# Fitting a minibinder to a helical face of DUF4209

A surface that mixes hydrocarbon with charge poses a double problem: a binder must shield the nonpolar groups from water while leaving the charged ones solvated or paired. The site considered here, on a DUF4209 domain-containing protein from Bacilli, is such a surface, and the binder is a largely helical chain of 80 residues. All structures and binding outcomes are computed rather than measured.

Target sequence: MEKKIVENTTEEDNKTINFNSYYMNHLNINVELFLKAIFDKLILEFEISTEDFMQKFNRWELLDNKNIPFIEHGISRFLEKDYLSALHILVPQYESTVRRMFSKADYSTTSIRKGNTQQEVTFNEFLLRDDVKSAFGNDVHKLIQIVMVEQSGLNLRNEIAHGLIEFSKINYTKCILIVYLFLVLTRYNIEKND

Starting binder: SKDKMVIKLILAFFNDDYDEYKDDFEDFGENMYDLFDDDQKKRYKKLYEKYFGDDYDDDDLKDALKKSKELPKFFPALLL

Computed backbone of the complex, before any changes:
Amino acid sequence: MEKKIVENTTEEDNKTINFNSYYMNHLNINVELFLKAIFDKLILEFEISTEDFMQKFNRWELLDNKNIPFIEHGISRFLEKDYLSALHILVPQYESTVRRMFSKADYSTTSIRKGNTQQEVTFNEFLLRDDVKSAFGNDVHKLIQIVMVEQSGLNLRNEIAHGLIEFSKINYTKCILIVYLFLVLTRYNIEKND
Amino acid sequence: SKDKMVIKLILAFFNDDYDEYKDDFEDFGENMYDLFDDDQKKRYKKLYEKYFGDDYDDDDLKDALKKSKELPKFFPALLL
């Protein structure tokens, strides 16, 4: 179990930390048992290439063209077992992709712009928006929070942004989590237009 | 058993056929511990003890796996 530093906190904060620790333990077990098996078979038996991944991503209408070259390069580094490069490319690109998908959805559903922009808030604050939580649903939203921004989870977005991630923690497991999170995004469309 | 479910997950992922296989994934998840062979049970036991730090018998591990399904699902597109 990866232990985080625990400071003096409220009883409500302690309940959240304990739940997230329990969630993380089960997440780690499920990754080791199932997600690794899926990605091992994709890579070793089906020999899925960067081009195959990018065909899947390019069918997704909400993917911003500006992200494509970076995601492609990150996937290529992952398949070459360069997990350092892959994780450092794909984690920031995941945040950018998510922010841009919601910007596209907002633009498509209204002709009137509000003064609020998604780039002005932290990614943690962005994920706390009710419309974002509603769009992803509880399951995917919780996984995104735990992987990307939760202090008591993996917190990859913040760890990478501040150069705090330990070299020994950069591995295949972190990479397949972020690649899985990209694959999940492809299931979402602009629903508020209809 | 495991290979069949992995193949179905791969097909669902890359052919956009998730809804076709959704019920198979749910059935697999609910009965998964009973479908483990001896090596899979040993691996699950080692992982569970690694992260939870206690000693567990088969009944404990089966119950723990069922209870983990009450959490927000980790891989909802895969139902695992």

Each trial compares an edited variant with the incumbent, the best design so far.

## Phenylalanine in place of Lys2

Lys2, in the binder's first helix, only grazes target Leu33 and Ala37. With phenylalanine here, the prediction is much stronger binding, and the variant becomes the incumbent. The ring lies against target Phe34 and Ala37, and contacts shift further along the helix. An aromatic group probably covers this nonpolar patch better than a flexible, charged chain.

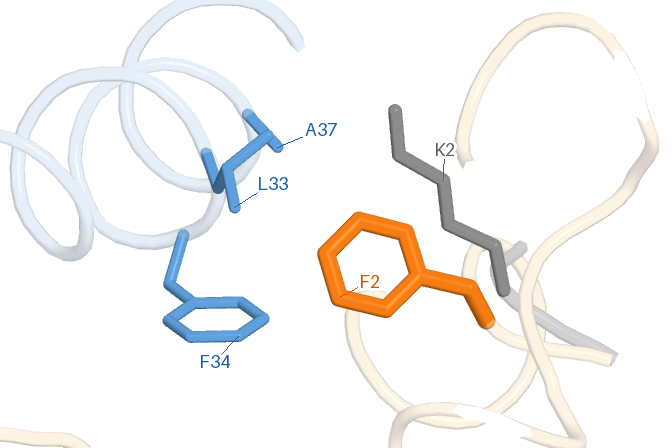
Phenylalanine (orange) in place of binder Lys2 (gray), with target Leu33, Phe34 and Ala37 (blue). In every panel, a dashed line is a polar contact in that particular model; the text follows the consensus of the predictions, so the two can differ.

## Isoleucine in place of Leu9

Binder Leu9 rests on target Ile38. Its isomer isoleucine is instructive because it scarcely moves predicted binding, and leucine stays. The new side chain also meets Ile38, suggesting that either branching pattern serves.

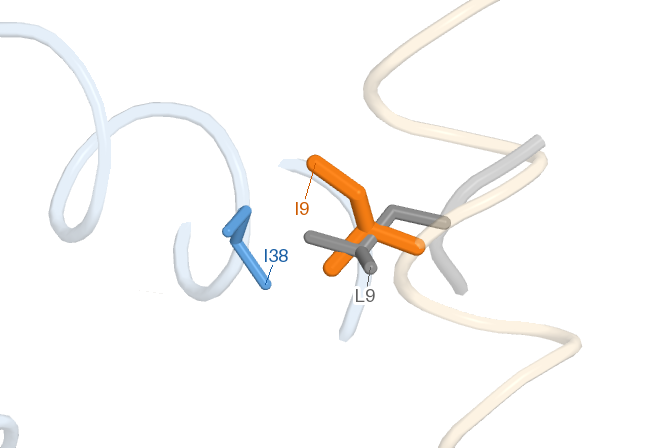
Isoleucine in place of binder Leu9, with target Ile38.

## Tryptophan in place of Leu80

The binder's terminal Leu80 brushes target Arg187. When tryptophan is introduced, modelled binding holds steady, and the incumbent stands. The indole makes equally marginal contact, so its extra surface apparently goes unused.

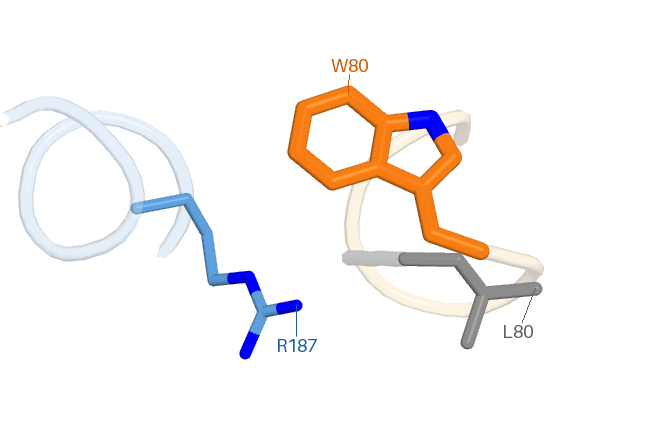
Tryptophan in place of binder Leu80, with target Arg187.

## Tyrosine in place of Phe75

Phe75, in the binder's fifth helix, sits among target Leu27, Asn30, Val31, Leu35 and Tyr180. The predicted affinity conferred by tyrosine roughly equals the incumbent's, and phenylalanine remains. Tyrosine lies against target Phe34 instead, while binder Phe74 takes up Leu35 and Tyr180, which may compensate.

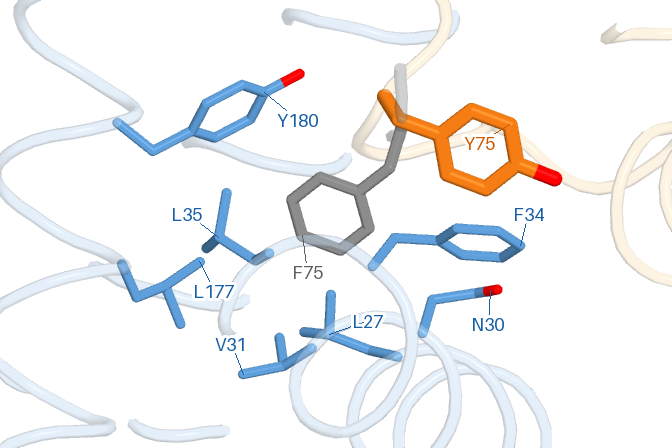
Tyrosine in place of binder Phe75, with target residues including Leu27, Phe34, Leu35 and Tyr180.

## Leucine in place of Phe36

Phe36, in a binder loop, hardly reaches target Leu33. The leucine variant's computed affinity seems the same as the incumbent's, and the edit is set aside. Leucine only skims target Phe34, so neither side chain appears to contribute much.

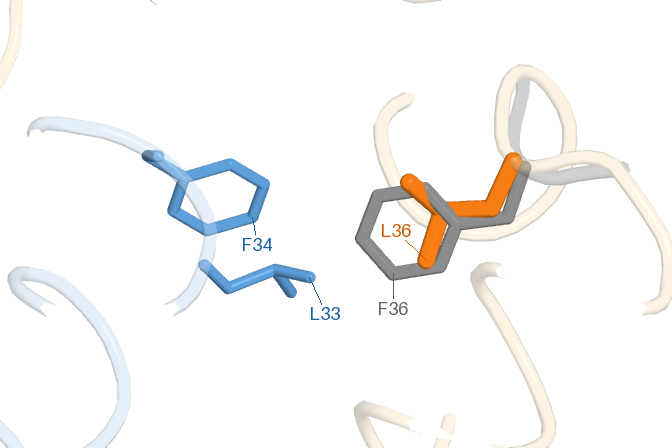
Leucine in place of binder Phe36, with target Leu33 and Phe34.

## Phenylalanine in place of Arg43

Arg43, in the binder's third helix, leans on target Leu33. For phenylalanine, the prediction is essentially unchanged binding, so arginine stays. The ring also meets Leu33, perhaps simply standing in for arginine's hydrocarbon stem.

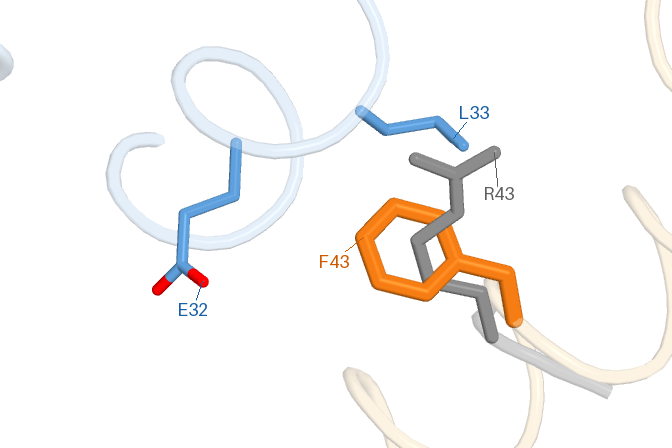
Phenylalanine in place of binder Arg43, with target Glu32 and Leu33.

## Valine in place of Leu47

One turn along, binder Leu47 touches target Ile29, Glu32 and Leu33. Valine merits a look because it shortens the side chain without appreciably moving predicted binding; it is not adopted. Contact with Leu33 disappears, and binder Tyr48 and Tyr51 leave Ile29. Target Glu32, however, gains a salt bridge to binder Lys50 and a hydrogen bond to Tyr51, possibly offsetting the lost packing.

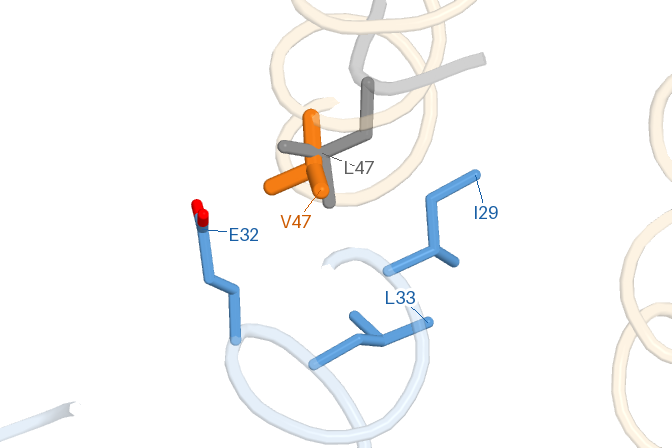
Valine in place of binder Leu47, with target Ile29, Glu32 and Leu33.

## Leucine in place of Lys73

Lys73, in the loop before the binder's fifth helix, lies against target Asp139 and forms a backbone hydrogen bond with it. When leucine is introduced, predicted binding improves, and the edit is carried forward. Leucine settles against target Tyr23, His26, Leu27 and Asn30, while binder Phe74 leaves Tyr23 and binder Pro72 meets Asp139. Burying an aliphatic group beside these rings plausibly outweighs the lost hydrogen bond.

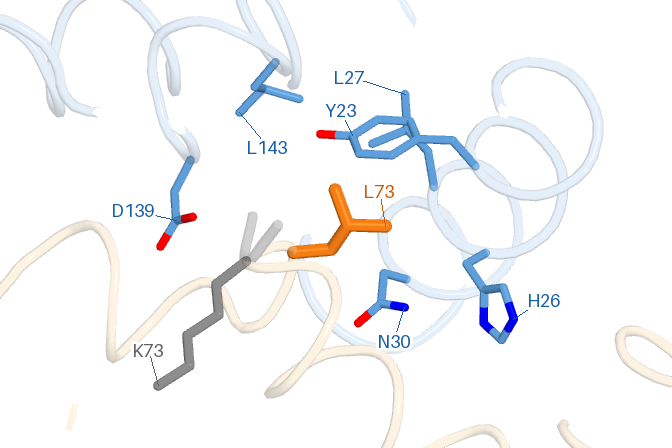
Leucine in place of binder Lys73, with target residues including Tyr23, His26, Leu27, Asn30 and Asp139.

## Glycine in place of Pro72

Binder Pro72 now rests against target Asp139. The predicted affinity conferred by glycine exceeds that of the incumbent, which this variant replaces. Glycine itself scarcely reaches Asp139, but binder Ser68 gains a hydrogen bond to target His26, and binder Phe13 and Phe14 meet target Arg187 and Lys56, respectively. A freer, less bulky loop may let the binder seat better.

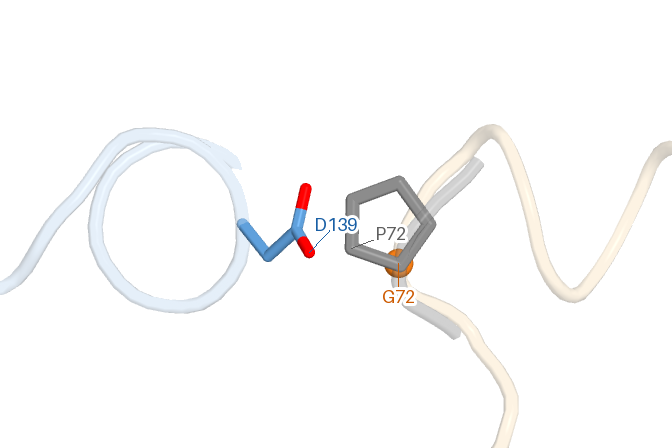
Glycine in place of binder Pro72, with target Asp139.

## Threonine in place of Ile7

Ile7, in the binder's first helix, lies along target Lys41. The threonine variant's modelled affinity appears to match the incumbent's, and isoleucine is retained. Threonine hydrogen-bonds to Lys41, apparently an even exchange at a residue offering both a hydrocarbon stem and a polar tip.

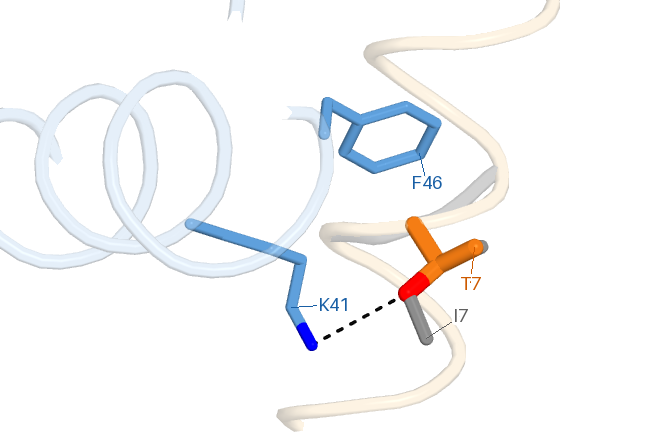
Threonine in place of binder Ile7, with target Lys41 and Phe46.

## Alanine in place of Leu80

In the current incumbent, binder Leu80 has a backbone hydrogen bond with target Arg187. Alanine is predicted to do little to binding and is not kept. The bond gives way to a glancing contact. Together with the tryptophan result, this suggests that side-chain size matters little at this terminus.

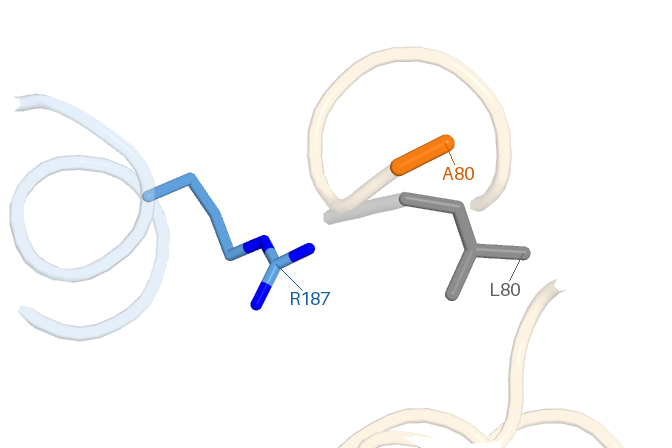
Alanine in place of binder Leu80, with target Arg187.

## Tyrosine in place of Phe52

Phe52, in the binder's third helix, covers target Asn25, His26 and Ile29. Tyrosine is of interest because its hydroxyl leaves expected binding about level, and the incumbent stands. The ring keeps Asn25 and Ile29, loses His26 and gains no hydrogen bond to the target, so the added polarity seems merely tolerated.

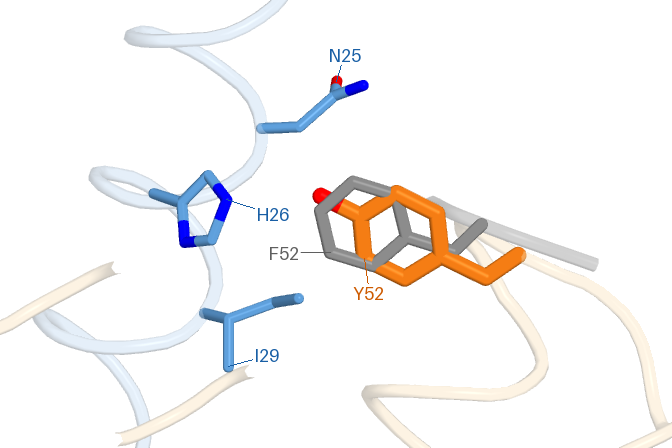
Tyrosine in place of binder Phe52, with target Asn25, His26 and Ile29.

## Histidine in place of Gly72

Binder Gly72 makes only faint contact with target Asp139. When histidine is introduced, predicted binding declines, so glycine stays. Histidine both presses against Asp139 and hydrogen-bonds to it, while binder Leu79 loses target Leu183. Since proline and histidine each engage Asp139 yet rank below glycine, flexibility or small size probably matters more than that contact.

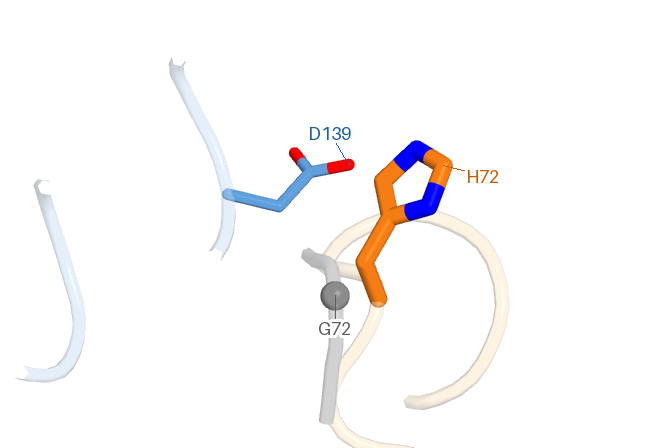
Histidine in place of binder Gly72, with target Asp139.

## Methionine in place of Phe36

Binder Phe36 by now sits against target Phe34. The computed affinity conferred by methionine is on a par with the incumbent's, and the edit is dropped. Methionine gives up Phe34 and just brushes target Leu33. As with leucine, the result implies that this loop's ring is dispensable.

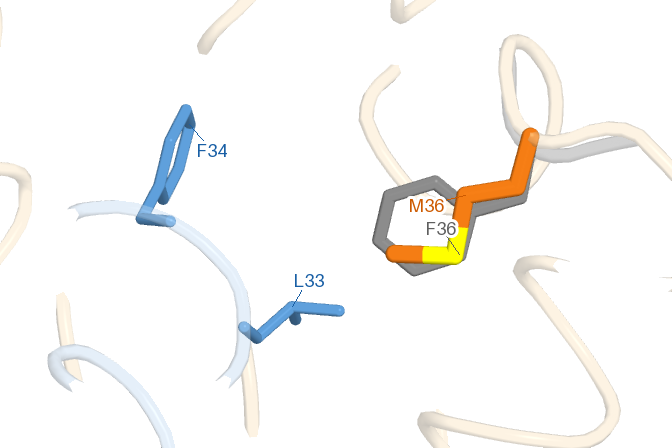
Methionine in place of binder Phe36, with target Leu33 and Phe34.

## Methionine in place of Ile10

Ile10, in the binder's first helix, nestles among target Lys41, Leu42 and Phe46. The methionine variant's predicted affinity appears lower than the incumbent's, and isoleucine remains. Methionine touches target Ile38 and Leu42, while binder Phe2, Val6 and Leu9 lose target Ala37, Lys41 and Ile38, respectively. The longer, unbranched chain may disturb the seating of the whole helix.

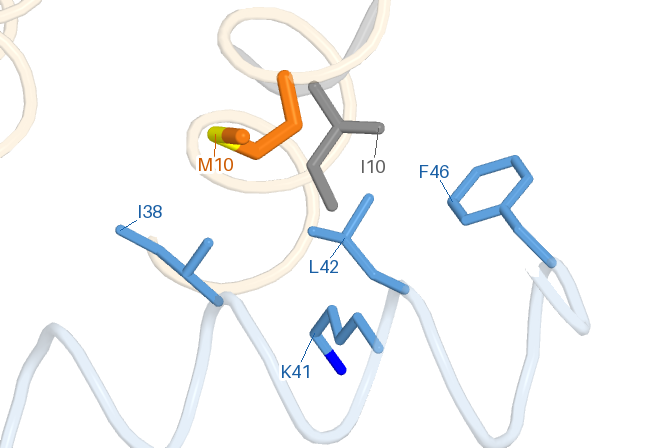
Methionine in place of binder Ile10, with target Ile38, Lys41, Leu42 and Phe46.

## Isoleucine in place of Phe13

In the same helix, binder Phe13 contacts target Lys56, Leu183 and Arg187, with a backbone hydrogen bond to Lys56. For isoleucine, the prediction is enhanced binding, and the edit is kept. Isoleucine preserves the Lys56 and Leu183 interactions but leaves Arg187. Binder Met5, Tyr48 and Tyr51 gain target contacts, while binder Leu11, Leu78 and Leu79 lose some. A smaller side chain may ease the overall fit, although these mixed changes do not settle the cause.

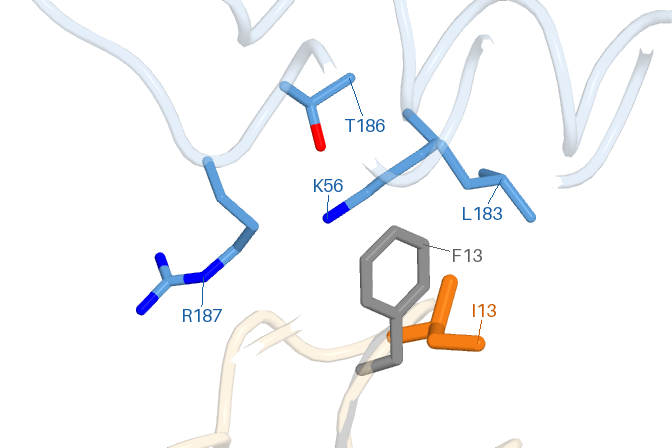
Isoleucine in place of binder Phe13, with target Lys56, Leu183, Thr186 and Arg187.

## The combined edits and what the target favors

The best design of the series carries Phe2, Ile13, Gly72 and Leu73. It is predicted to bind far better than the start, with a confidently modelled interface.

Final binder: SFDKMVIKLILAIFNDDYDEYKDDFEDFGENMYDLFDDDQKKRYKKLYEKYFGDDYDDDDLKDALKKSKELGLFFPALLL

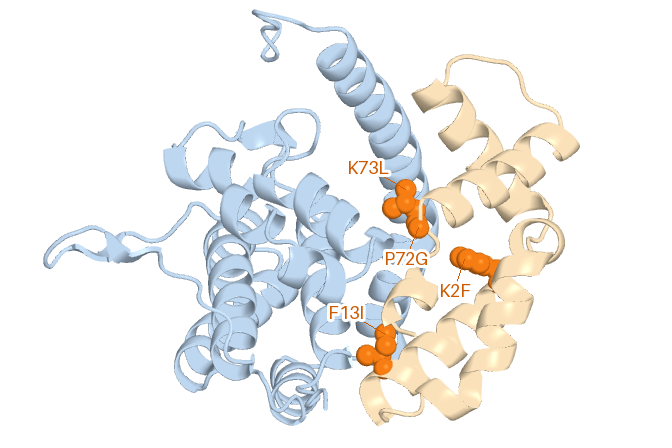
The final complex, with the target in pale blue, the binder in pale orange and side chains that differ from the start as orange spheres.

The predictions favor nonpolar side chains matched to the local shape: an aromatic ring at binder position 2 against target Phe34 and Ala37, isoleucine at 10 beside target Leu42 and Phe46, isoleucine at 13 against target Leu183, and leucine at 73 against target Tyr23, His26 and Leu27. At binder position 72 they favor glycine.

Unedited residues also carry the modelled interface, though their requirements are untested. Binder Phe14, Tyr51, Leu71 and Leu79 provide broad packing, and binder Asp16 forms salt bridges with target Lys56 and Arg59. Binder positions 7, 9, 36, 43, 47, 52, 75 and 80 accept the alternatives tried without clear gain.

The predictions argue against lysine at binder positions 2 and 73, methionine at 10, phenylalanine at 13, and proline or histidine at 72. On this face, they reward well-seated hydrophobic packing more consistently than an added hydrogen bond.